User: The target is the protein component of ribonuclease P from Caldimicrobium sp.: MASNNRLKLKRKEIERLFKEGKKIWLEDILLIIFLPNSLGIRRFAVVASRKVGKALKRNRAKRLLREFFRRNENIFPASADFILVASPKILSFKYSELEEKLKPKLSEEFSNAVP

The starting nanobody, numbered sequentially, is: QVQLQESGGGLVQAGGSLRLSCAASGNTSLILDMGWYRQAPGKERELVASILMGRATIYADSVKGRFTISRDNAKNTVYLQMNSLKPEDTAVYYCAAIQLKGYNLDYYDLDQIEYWGQGTQVTVSS

Where does it sit?

Expert: It lies across the target's sheet, including Trp25, Val47 and Val85, and reaches Phe18 and the basic Arg50 and Lys51 on neighbouring helices. Every structure and binding effect here is a computational prediction, not a measurement.

User: Can you tell me whether S29D, in CDR1, improves or worsens binding?

Expert: Neither; the prediction looks neutral. Ser29 has no steady contact, while Asp29 forms a salt bridge with target Lys19. Water may compete with that pairing. The starting design stays.

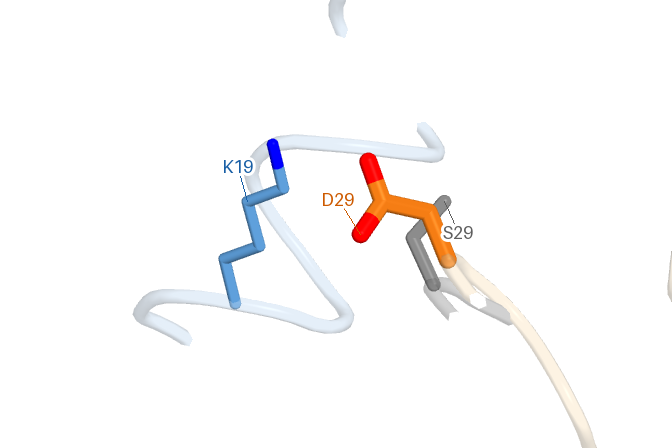
S29D beside target Lys19, with the old side chain gray, the new one orange and the target blue. The close-ups each come from a single predicted structure, whose polar contacts are dashed; the text counts only contacts that most of the models share.

User: Is binding gained or reduced with L52N, in CDR2?

Expert: Sharply reduced, by prediction. Leu52 rests against target Trp25, Val85 and Ser87, and the variant has no reliable placement. A polar amide probably suits this largely hydrophobic patch poorly.

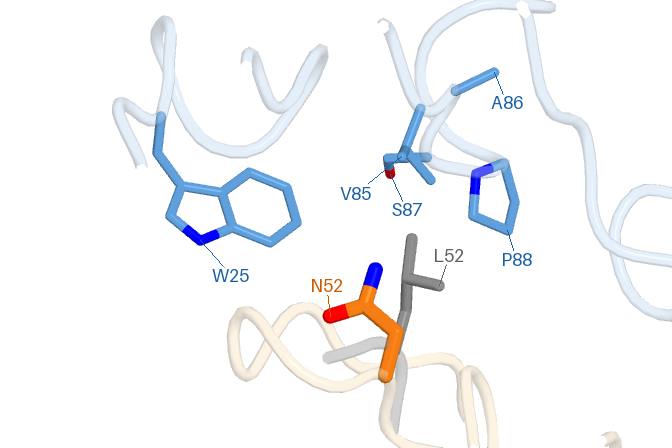
L52N laid onto the earlier pose, near target Trp25, Val85 and Ser87.

User: Would R55V/L100N hurt how this binder sticks?

Expert: Yes, it's predicted to hurt badly, leaving the pose uncertain. Arg55 in CDR2 lies against target Trp25 and pairs with Asp28; Leu100 in CDR3 touches target Phe18 and Val47. Losing either the charge or the hydrophobic cover could be responsible.

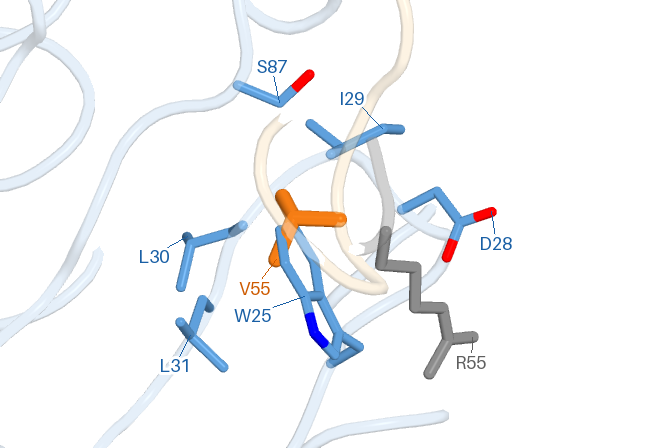
R55V laid onto the earlier pose, near target Trp25 and Asp28.

User: Would K101P, in CDR3, be considered affinity-maturing?

Expert: No, it erodes predicted affinity. Lys101's backbone hydrogen bond to target Arg11 disappears, although binder Asp109 gains a salt bridge with target Arg58. Proline may restrict the loop's shape.

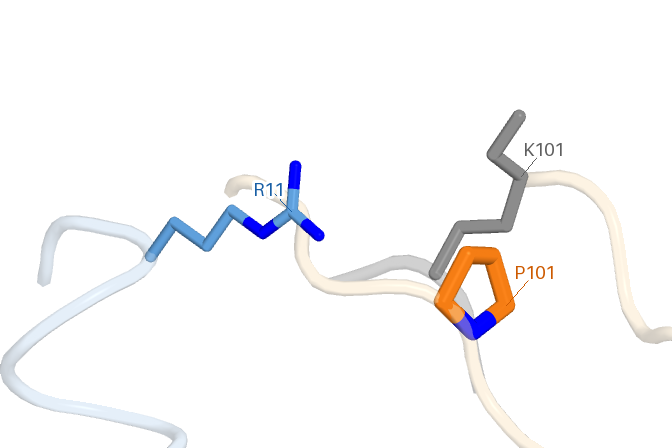
K101P beside target Arg11.

User: Comment on whether S29D/D33E, both in CDR1, favours or disfavours binding.

Expert: It favours predicted binding and becomes the best design so far. Glu33 keeps Asp33's hydrogen bond to target Ser49 and adds one to the backbone of target Arg50, while binder Tyr37 gains one to target Lys51. Asp29 makes no steady contact and is neutral alone, so glutamate's longer reach is the likelier cause.

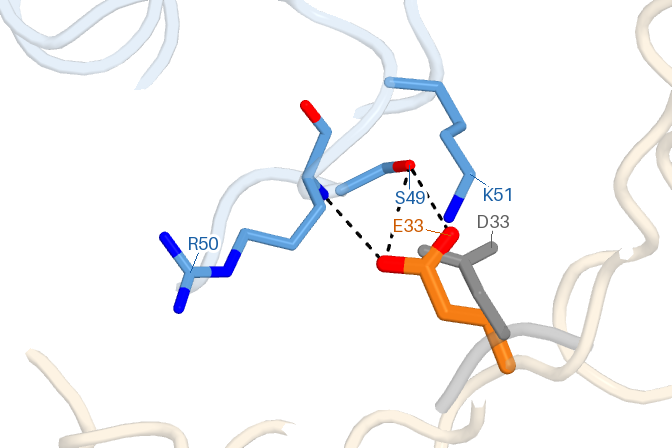
D33E beside target Ser49, Arg50 and Lys51.

User: From there, does R55P/Y107F improve or worsen binding?

Expert: It worsens predicted binding greatly. Pro55 loses arginine's contacts with target Trp25 and Asp28, whereas Phe107 in CDR3 keeps tyrosine's backbone hydrogen bond to target Arg66. That points toward position 55, without isolating it.

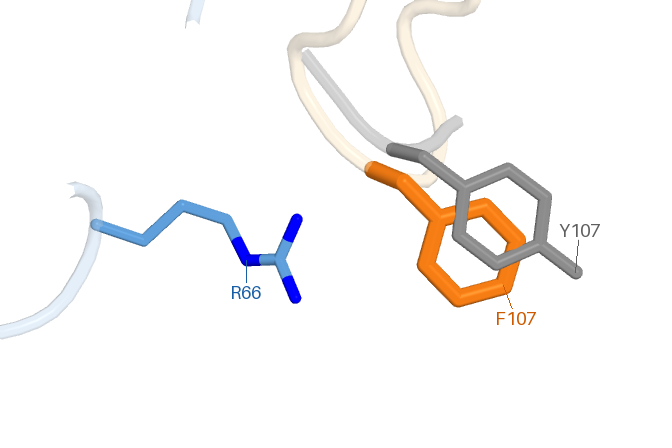
Y107F beside target Arg66.

User: Is binding gained or reduced with E33D/E114Y?

Expert: Reduced, in the prediction. Asp33 pairs with target Lys51 but no longer reaches the backbone of Arg50. In CDR3, Tyr114 merely leans on target Arg50, where glutamate forms a salt bridge. Both losses may matter.

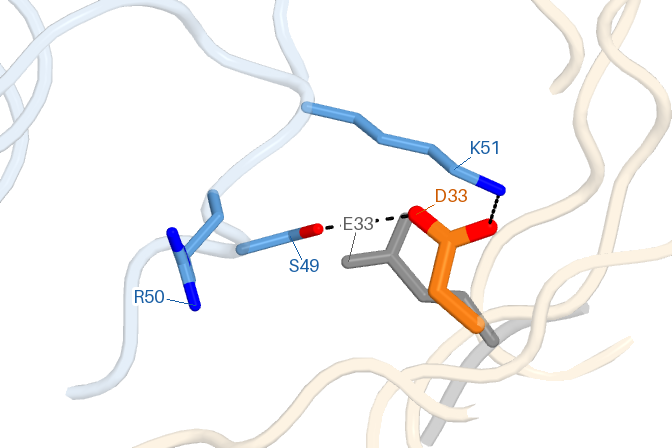
E33D beside target Ser49, Arg50 and Lys51.

User: Would N104D, in CDR3, hurt binding?

Expert: Yes, it's predicted to hurt. Neither residue touches the target steadily, so direct contacts don't explain it. Elsewhere, binder Glu33 loses its bond to the backbone of target Arg50.

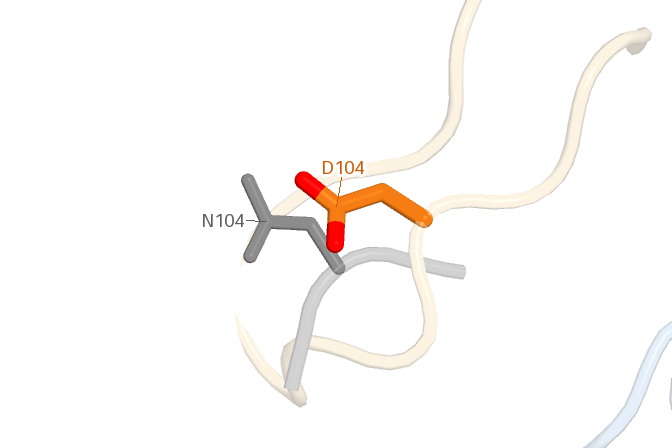
N104D, with no target residue close enough to draw.

User: Would I31R/R55K mature affinity?

Expert: No, predicted affinity drops steeply, and no dependable pose emerges. Ile31 in CDR1 only grazes target Phe18. Lys55 keeps the positive charge but lacks the flat guanidinium group that may suit target Trp25 and Asp28. Either edit could be at fault.

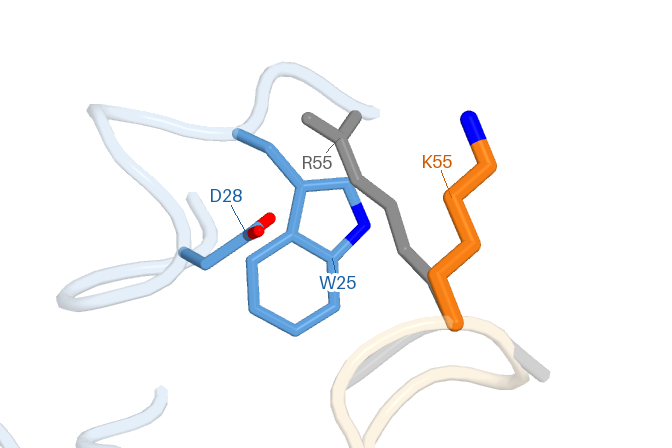
R55K laid onto the earlier pose, near target Trp25 and Asp28.

User: Does Q99L, in CDR3, favour or disfavour binding?

Expert: It favours binding in the model, giving the new best design so far. Neither residue contacts the target steadily, so the effect is presumably indirect, perhaps through loop shape. Binder Asp109 gains a salt bridge with target Arg66, and binder Leu32 meets target Phe18.

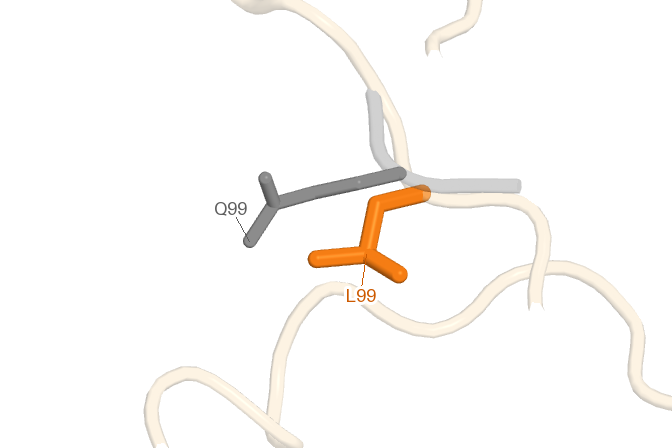
Q99L, with no target residue close enough to draw.

User: Can you tell me whether L32I, in CDR1, improves or worsens binding?

Expert: It worsens it considerably, by prediction. Leu32 touches target Phe18 and Val47; isoleucine keeps only Phe18, and binder Leu110 loses target Ile83. Branching nearer the backbone seems to fit poorly, even with hydrophobicity preserved.

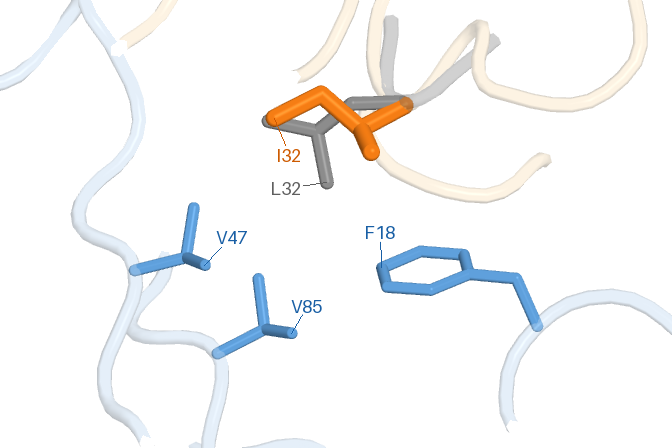
L32I beside target Phe18, Val47 and Val85.

User: Is binding gained or reduced with L30E, also in CDR1?

Expert: Predicted binding is much reduced, with no trustworthy pose. Leu30 lies against Glu15 on a target helix, so glutamate would probably set like charges together while removing hydrophobic cover near target Phe18.

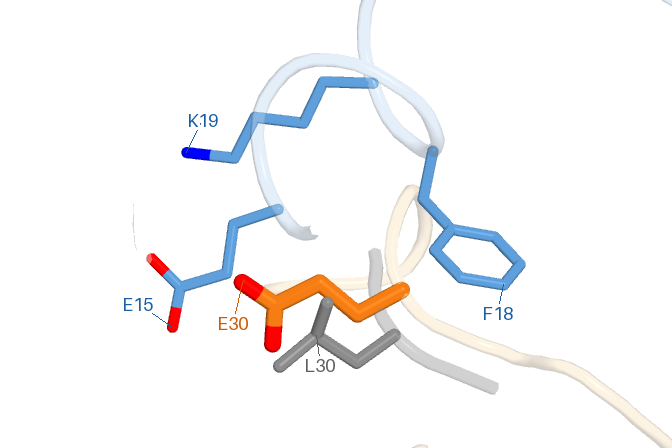
L30E near target Glu15, Phe18 and Lys19.

User: Would Y103A/L110K, both in CDR3, hurt binding?

Expert: Yes, it's predicted to hurt severely, and the pose shifts. Leu110 nestles among target Ile14, Ala45, Val47 and Ile83 and bonds backbone to backbone with Val46; lysine keeps none of this. Ala103 touches target Arg11, where tyrosine has no steady contact. The cost of burying a charge at 110 is a plausible explanation, though the edits come together.

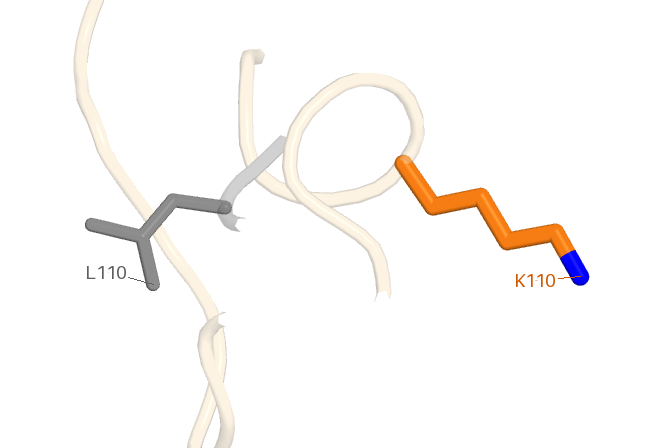
L110K with the old binder laid onto the new pose and no target residue close enough to draw.

User: Would A56V, in CDR2, count as affinity-maturing?

Expert: Yes, it matures predicted affinity and is carried forward. Alanine touches only target Trp25, while valine also reaches Asp28 and Ser87. Its extra methyl groups appear to fill spare room.

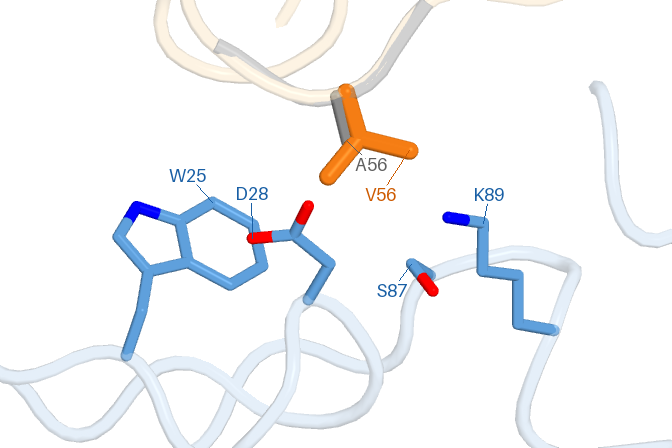
A56V beside target Trp25, Asp28 and Ser87.

User: Comment on whether Y103D/L110N favours or disfavours binding.

Expert: It disfavours predicted binding. In the best design so far, Tyr103 touches target Leu9, Ile14 and Ala45 and bonds to Phe44's backbone; aspartate meets only Arg11. Asn110 gives up leucine's hydrophobic cluster and backbone bond, just brushing target Arg58. Both edits remove nonpolar contact, so either may contribute.

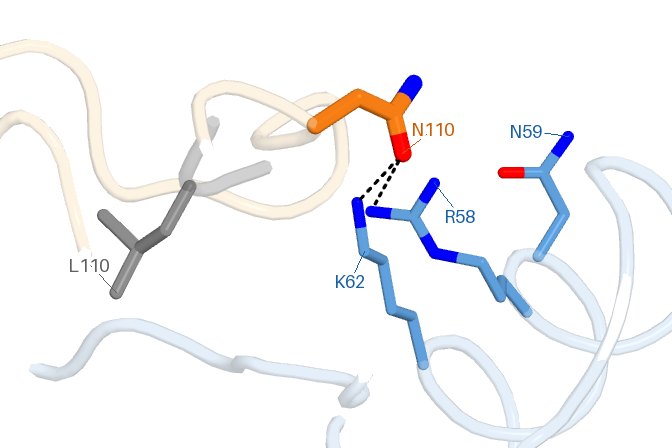
L110N with the old binder laid onto the new pose, near target Arg58, Asn59 and Lys62.

User: Does V56K/Y108S improve or worsen binding?

Expert: It worsens predicted binding drastically, and the placement becomes unreliable. Lysine may crowd Val56's spot by target Trp25. In CDR3, Tyr108 rests on target Phe44 and pairs with Val46's backbone, an arrangement serine may support poorly. The effects can't be separated.

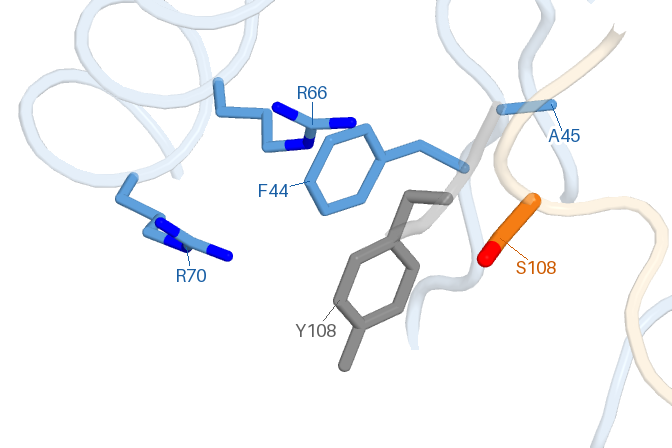
Y108S near target Phe44, Ala45, Arg66 and Arg70.

User: Is binding gained or reduced with L100I/Q112V, both in CDR3?

Expert: Gained, by prediction, making this the best design so far. Ile100 touches target Phe18 as leucine does. Val112 stays against target Arg50 but loses glutamine's contact with Val47 and its hydrogen bonds to Ala48 and Arg50. The contacts don't explain the gain; these beta-branched residues might steady the loop.

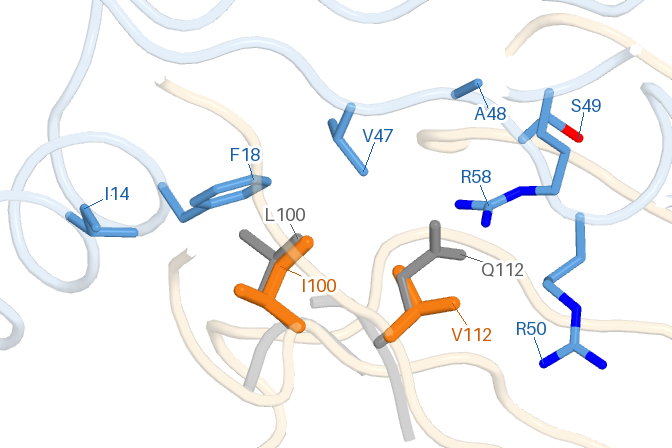
L100I/Q112V near target Phe18, Val47, Ala48 and Arg50.

User: Would M53W/R55F, both in CDR2, hurt binding?

Expert: Yes, it's predicted to hurt. Trp53 keeps methionine's contacts with target Phe18, Lys23 and Leu31 and adds Ile33, Ile83 and Val85. Phe55 moves to target Lys23 and Leu31, abandoning Trp25 and the Asp28 salt bridge. The added packing may not repay that loss, or tryptophan may itself be too bulky.

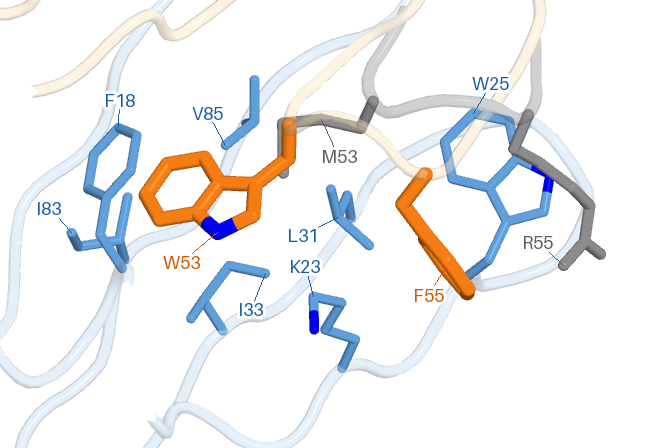
M53W/R55F near target Phe18, Lys23, Trp25, Leu31 and Val85.

User: Which design comes out best overall?

Expert: The one carrying S29D/D33E/A56V/Q99L/L100I/Q112V. It is predicted to bind far better than the start, with a confidently modelled interface.

Its sequence is: QVQLQESGGGLVQAGGSLRLSCAASGNTDLILEMGWYRQAPGKERELVASILMGRVTIYADSVKGRFTISRDNAKNTVYLQMNSLKPEDTAVYYCAAILIKGYNLDYYDLDVIEYWGQGTQVTVSS

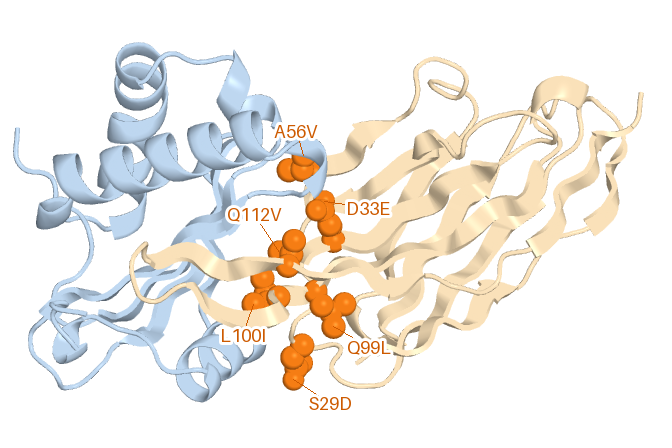
The final complex, with the target pale blue, the binder pale orange and side chains that differ from the start as orange spheres.

User: What does this target want from a binder?

Expert: The predictions favour well-fitted hydrophobic side chains over the target's sheet and Phe18: leucine at binder positions 30, 32, 52 and 110, with valine at 56. Binder Tyr108 and Leu110 also pair with the backbone of target Val46. Leu99, and Ile100 together with Val112, are favoured for less clear reasons.

Around that core, the predictions favour specific charge partners: binder Glu33 at target Ser49 to Lys51, Glu114 at target Arg50, Asp109 at target Lys62 and Arg66, and Arg55 at target Trp25 and Asp28. Every variant replacing Arg55 fares worse, though each carries a second edit.

They argue against polar or charged replacements for the core leucines, isoleucine at 32, proline at 101 and aspartate at 104. Although the target is basic, adding an acid is not enough: the predictions favour charge where it has a suitable partner and leaves the hydrophobic core intact.